# Side-chain swaps in a minibinder against an HPr family phosphocarrier protein

The starting design is a helical minibinder of 79 residues that rests its second and third helices against an HPr family phosphocarrier protein from Bacillota.

Target sequence: MMTPIKVKNVKDIEKINQIVSNYTYDIWIHGKSGMADAKSILGMYVLKLDEPLTLVVPDNVNPKKLFKDLEEFIHFPAQAE

Starting binder sequence: SLNEEDIAIEEKLVEELKAQGDEDNVLIGKWLIRHVKAGKATERMLQNILAARGKNPVFRRLIEAAIRVARRQEAARNQ

Folding the sequences together gives this model.
Amino acid sequence: MMTPIKVKNVKDIEKINQIVSNYTYDIWIHGKSGMADAKSILGMYVLKLDEPLTLVVPDNVNPKKLFKDLEEFIHFPAQAE
Amino acid sequence: SLNEEDIAIEEKLVEELKAQGDEDNVLIGKWLIRHVKAGKATERMLQNILAARGKNPVFRRLIEAAIRVARRQEAARNQ
């Protein structure tokens, strides 16, 4: 399961990390040059925020609550589906 | 101890970053110090952050002090 996200600055990294730490399943952020475990704050600092980023969760989980908690960062092009 | 001295350097450099208005590197610096104090930072991870974000020379000095602490912690575990 993948969804595009926008992360503006380091404060947004901290917010995302705090939210994802409440979940037991793996949560990754993929960029063009690599990926980071979203539960690892130091790992996320390696991400380049001026690139397209994608939030990735395992296919066997229901991400509804997580995506609601992260909605301010999620760019769903619902109109452009 | 050498680790306490380097941590004090890191804390001083956070204050210099605040004075520069470098909000992003202040936030990163605070998290680095917490992880270094807890023994949860590795030299490899810190080098990767330095490579990705090392433009500000004050921030470079902060990470270099953190690397020294992480390196000593790893060496102590290998005794």

All structures and outcomes here are computed rather than measured, with each effect judged from a predicted interface.

On binder helix 2, D24, L27 and I28 gather around target V10, and E23 forms a salt bridge with target K11. Binder W31 lies against target E14, I41 and Y45, while binder L32 and H35 meet target L42. From helix 3, M45, N48 and I49 cover target L42, G43, Y45 and V46, and binder R53 hydrogen-bonds to the backbone of target Y45. Each variant is compared with the reference, meaning the best design up to that point.

## 1. M45Q

M45Q is predicted to make binding stronger. The methionine on helix 3 rests against target L42 and G43, whereas glutamine only brushes target S40 and L42, and the salt bridge from binder E23 to target K11 disappears. These thinner contacts do not explain the gain, although a polar amide may suit a site near serine. The variant becomes the reference.

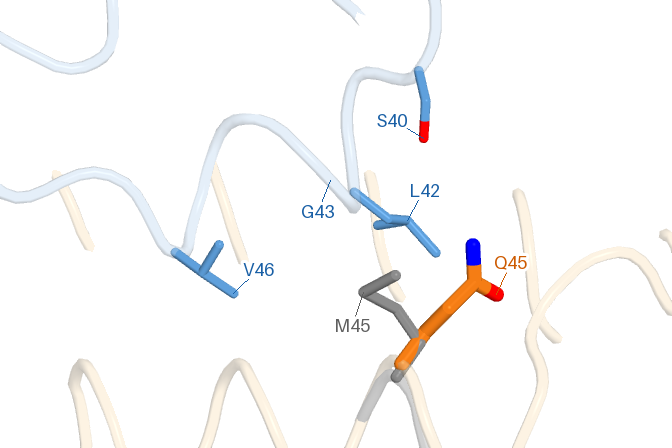
M45Q beside target S40, L42, G43 and V46, with the old side chain in gray, the new one in orange and target residues in blue. In every panel, a dashed line is a polar contact in that particular model; the discussion ignores those that don't recur across predictions.

## 2. D24W

Carrying D24W, the binder is expected to attach far less firmly. The aspartate on helix 2 sits against target V10 and hydrogen-bonds to its backbone, but with tryptophan no reliable bound arrangement emerges. The large ring probably cannot reproduce this close polar fit, and D24 stays.

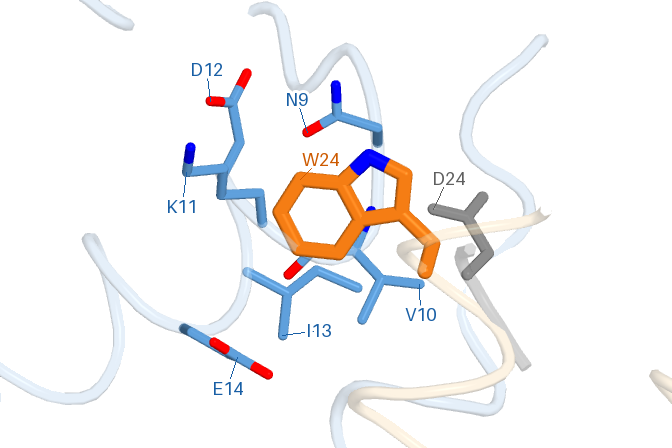
D24W laid onto the reference pose, with target residues N9 through E14.

## 3. I28F

With I28F, the predicted complex is far looser than the reference. Isoleucine on helix 2 nestles against target V10 and Y45, while the phenylalanine variant cannot be placed with confidence. Both residues are hydrophobic, which suggests a problem of size or shape. The swap is dropped.

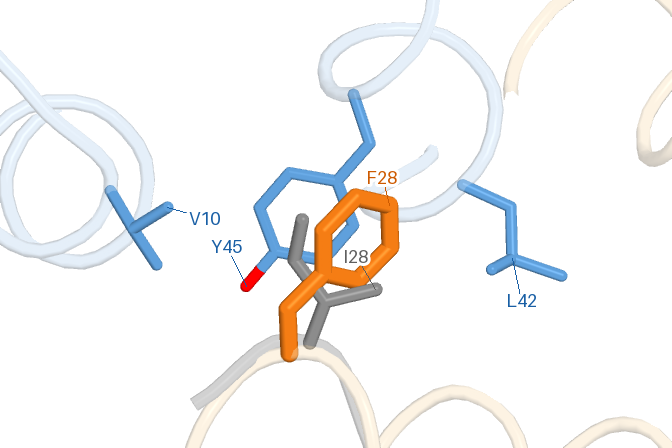
I28F with target V10, L42 and Y45.

## 4. A52G

A52G makes modelled binding far weaker. The alanine on helix 3 only grazes target V46, yet glycine leaves the binder's placement uncertain. The methyl group may fill a useful space, or the flexibility of glycine may unsettle the helix. Alanine is retained.

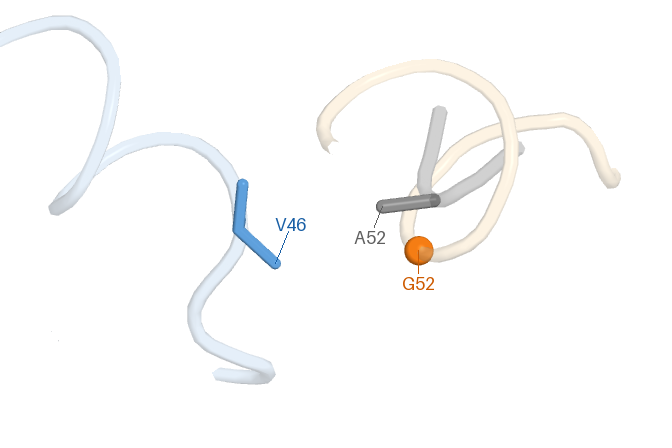
A52G beside target V46.

## 5. D24N

Carrying D24N, the binder is predicted to hold the target less firmly. Asparagine still lies against target V10 but loses the backbone hydrogen bond. Elsewhere, binder R53 gains packing against target Y45, and binder L27 loses its packing against target E14. Since the amide is about the size of the carboxylate, the likely cost is the hydrogen bond, for which aspartate is the stronger acceptor. The reference stands.

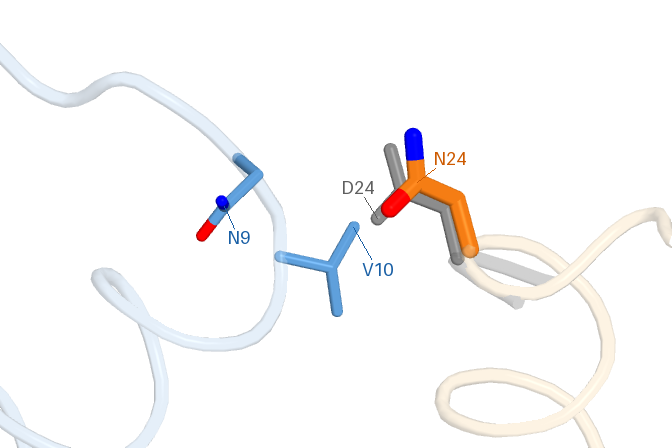
D24N with target N9 and V10.

## 6. L32I

With L32I, the computed complex is far tighter than the reference. Leucine on helix 2 presses against target L42, which isoleucine scarcely reaches, so added contact is not the explanation. Branching closer to the backbone may let the neighbouring side chains settle better while keeping the site hydrophobic. L32I joins M45Q in the reference.

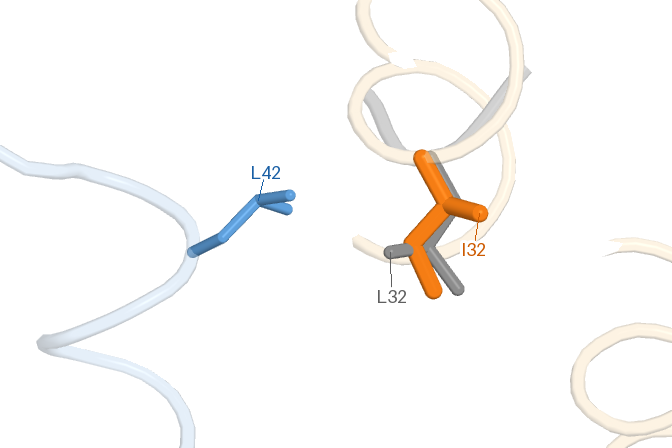
L32I beside target L42.

## 7. L27F

L27F is predicted to make binding far weaker. At this helix 2 position, leucine and phenylalanine both meet target V10, K11 and E14, so the contacts leave the loss unexplained. A flat, rigid ring may follow this surface less well than an aliphatic chain. Leucine stays.

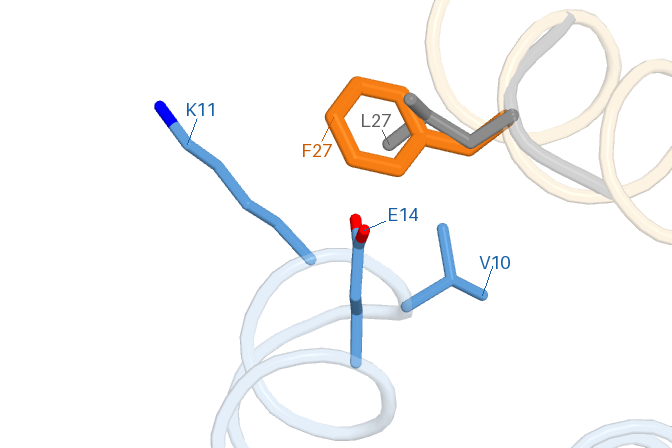
L27F with target V10, K11 and E14.

## 8. I28Y

Carrying I28Y, the binder is expected to attach far less firmly. Isoleucine's packing against target V10 and Y45 gives way to an uncertain pose. Tyrosine thus behaves like phenylalanine, supporting the inference that an aromatic ring is too bulky here, and it is not kept.

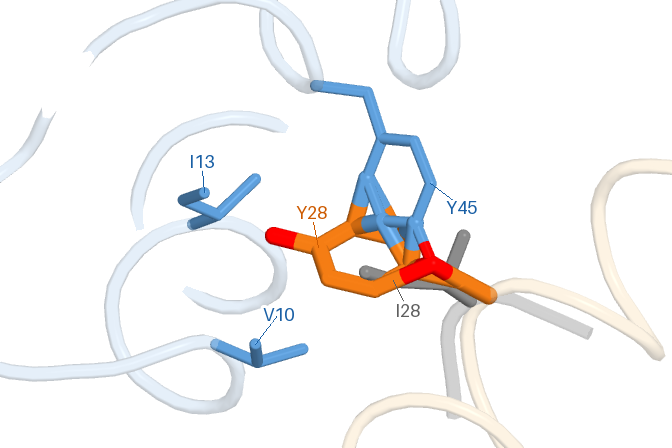
I28Y with target V10, I13 and Y45.

## 9. N48Y

N48Y leaves the modelled complex far looser than the reference. In the current reference, this helix 3 asparagine makes only glancing contact with target V46, and tyrosine does no more. The larger residue adds no packing, though the contacts do not reveal why it costs so much. Asparagine remains.

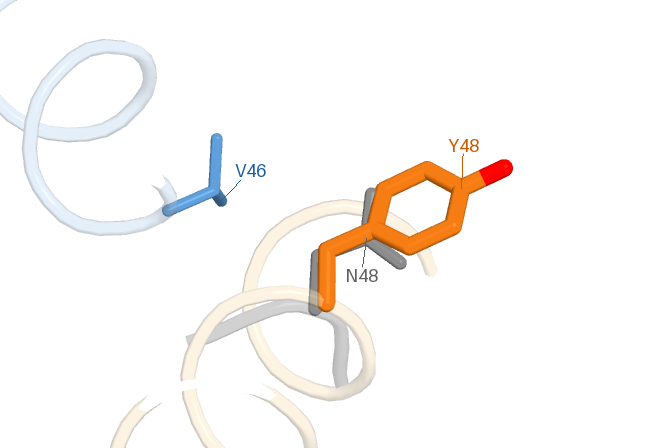
N48Y beside target V46.

## 10. I32K

I32K makes predicted binding far weaker. Isoleucine lightly touches target L42, and with lysine the binder finds no dependable position. Lysine presumably brings a charge into a nonpolar environment that accommodates leucine and, better still, isoleucine. The reference keeps I32.

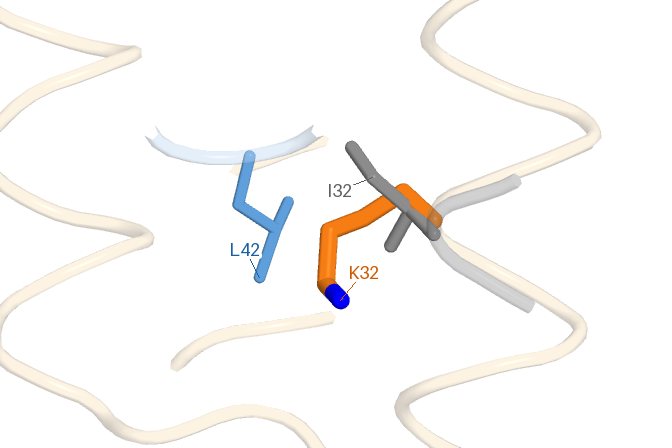
I32K beside target L42.

## 11. I28F on the I32 background

Carrying I28F, now alongside I32, the binder is again predicted to attach far less firmly. As in variant 3, an uncertain placement replaces the packing against target V10 and Y45. The change at binder position 32, one helical turn away, apparently makes no room for the ring, and I28 stays.

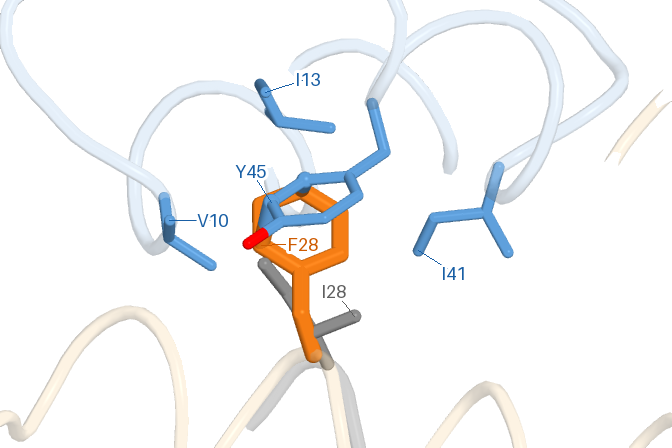
I28F with target V10, I13, I41 and Y45.

## 12. I28V

With I28V, the complex is expected to be looser than the reference. Valine still reaches target V10 and Y45, but binder R53 loses its hydrogen bond to the backbone of target Y45. Removing one carbon may shift how the binder seats itself. The smaller residue costs less than the aromatic ones, yet isoleucine appears to be the best fit and is retained.

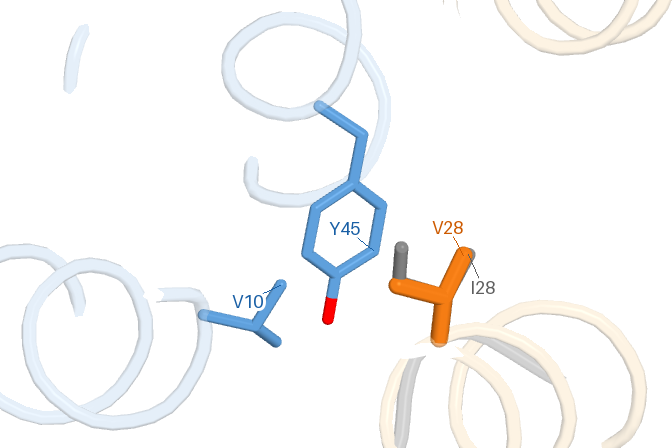
I28V with target V10 and Y45.

## 13. I49V

I49V makes computed binding far weaker. Isoleucine on helix 3 spans target L42 and Y45, whereas valine keeps only Y45. The same shortening costs more here than at binder position 28, plausibly because it breaks a hydrophobic bridge across the target helix. The swap is dropped.

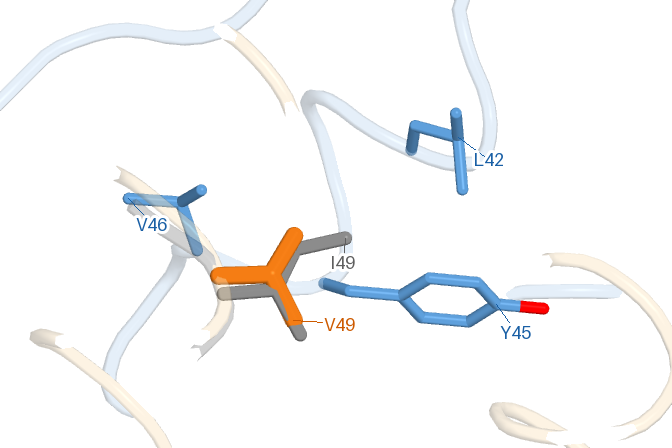
I49V with target L42, Y45 and V46.

## 14. A41G

Carrying A41G, the binder is predicted to hold less firmly. This loop position skims target L42 with either residue, and binder Q45 gains a hydrogen bond to target S40. The contacts therefore do not account for the loss, which may come from a more flexible loop. The reference is unchanged.

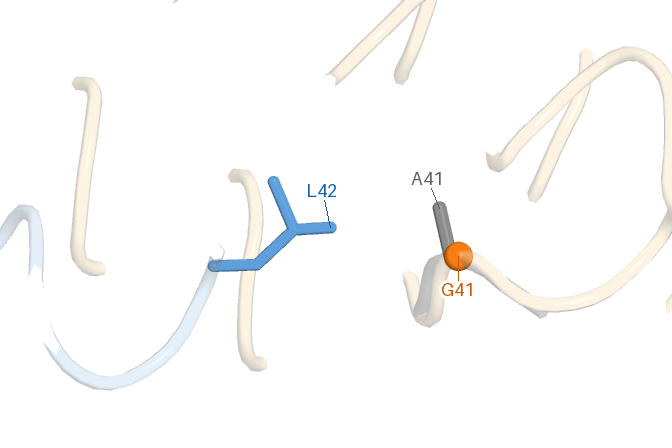
A41G beside target L42.

## 15. I49R

With I49R, the predicted complex is far looser than the reference. Isoleucine links target L42 and Y45, while arginine yields no trustworthy bound arrangement. A long, charged side chain is probably ill suited to this nonpolar patch, and I49 remains.

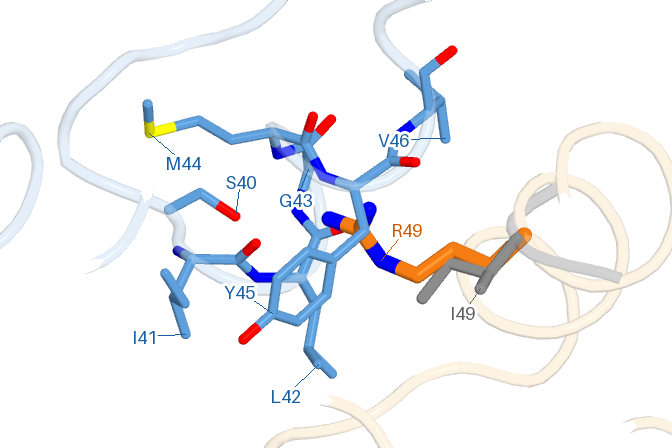
I49R laid onto the reference pose, with target residues S40 through V46.

## 16. W31S

W31S is predicted to make binding stronger. Tryptophan on helix 2 hydrogen-bonds to target E14 and lies across E14, I41 and Y45. Serine gives up E14 and I41 but stays against target Y45 and forms a hydrogen bond with it, while binder D24 gains contact with target N9. Removing the bulky ring may let the helix seat more comfortably, with the hydroxyl supplying a well-placed polar partner. W31S enters the reference.

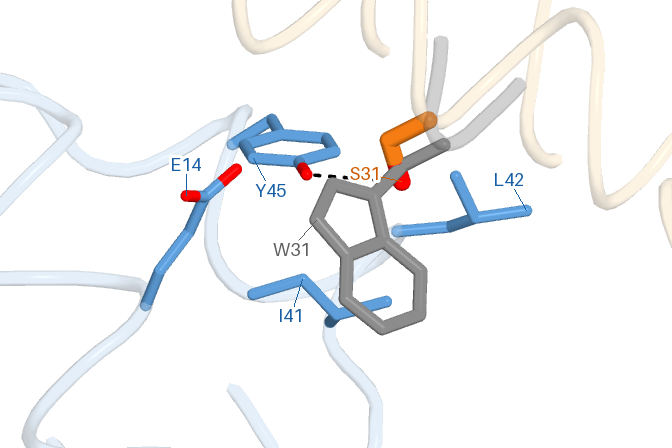
W31S with target E14, I41, L42 and Y45.

## 17. R68K

Carrying R68K, the binder is expected to attach about as firmly as before. Neither residue makes lasting contact with the target from this position on helix 4, and both are positively charged, which is consistent with a neutral result. The reference keeps arginine.

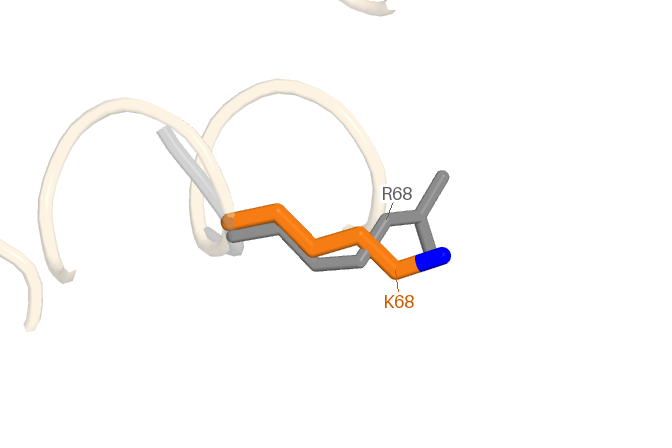
R68K, with no target residue near enough to be drawn.

## 18. I49E

I49E leaves the modelled complex far looser than the reference. With glutamate replacing the isoleucine that spans target L42 and Y45, the binder cannot be positioned reliably. Both charges and the shorter valine fare poorly, suggesting that this site needs hydrophobic character and sufficient reach. Isoleucine stays.

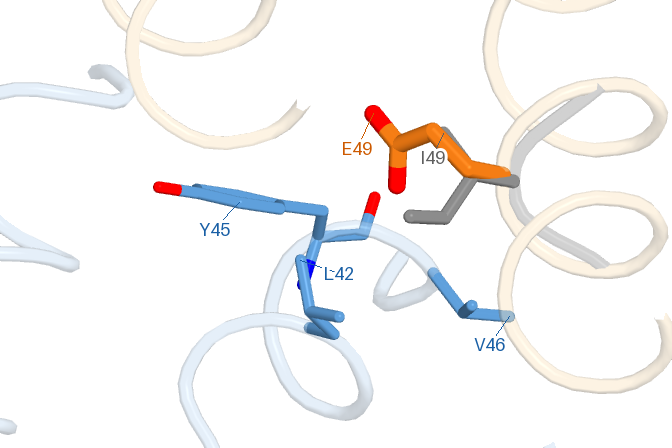
I49E laid onto the reference pose, with target L42, Y45 and V46.

## The final design and what the target favors

The best design overall is variant 16, which combines M45Q, L32I and W31S. Its predicted binding is far better than that of the start, and its interface is modelled with confidence.

Final binder sequence: SLNEEDIAIEEKLVEELKAQGDEDNVLIGKSIIRHVKAGKATERQLQNILAARGKNPVFRRLIEAAIRVARRQEAARNQ

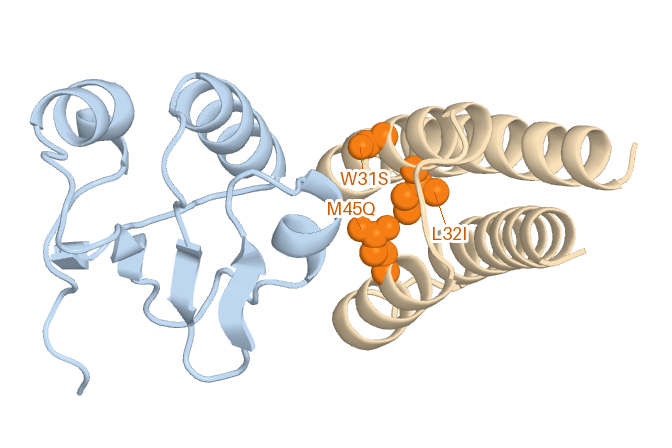
The whole final complex, with the target in pale blue, the binder in pale orange and the side chains that differ from the start as orange spheres.

The predictions favor a binder that covers target V10, L42, Y45 and V46 with closely fitted, mostly aliphatic side chains. Binder L27 lies against target V10 and K11, binder I28 joins V10 to Y45, and binder I49 joins Y45 to L42. Binder H35 adds packing against target L42, as binder A52 does against target V46. At binder position 32, isoleucine is strongly preferred despite making little direct contact.

Around this core, the predictions favor aspartate at binder position 24 to bond with the backbone of target V10, serine at 31 to bond with target Y45, and glutamine at 45 beside target L42. Binder R53, which is never varied, adds a hydrogen bond to the backbone of target Y45.

On the binder, the predictions argue against the aromatic residues tried at positions 24, 27, 28, 31 and 48, the charges tried at 32 and 49, shortening to valine at 28 or 49, asparagine at 24, and glycine at 41 or 52. Against this target, the fit of a side chain appears to matter more than how much of the surface it touches.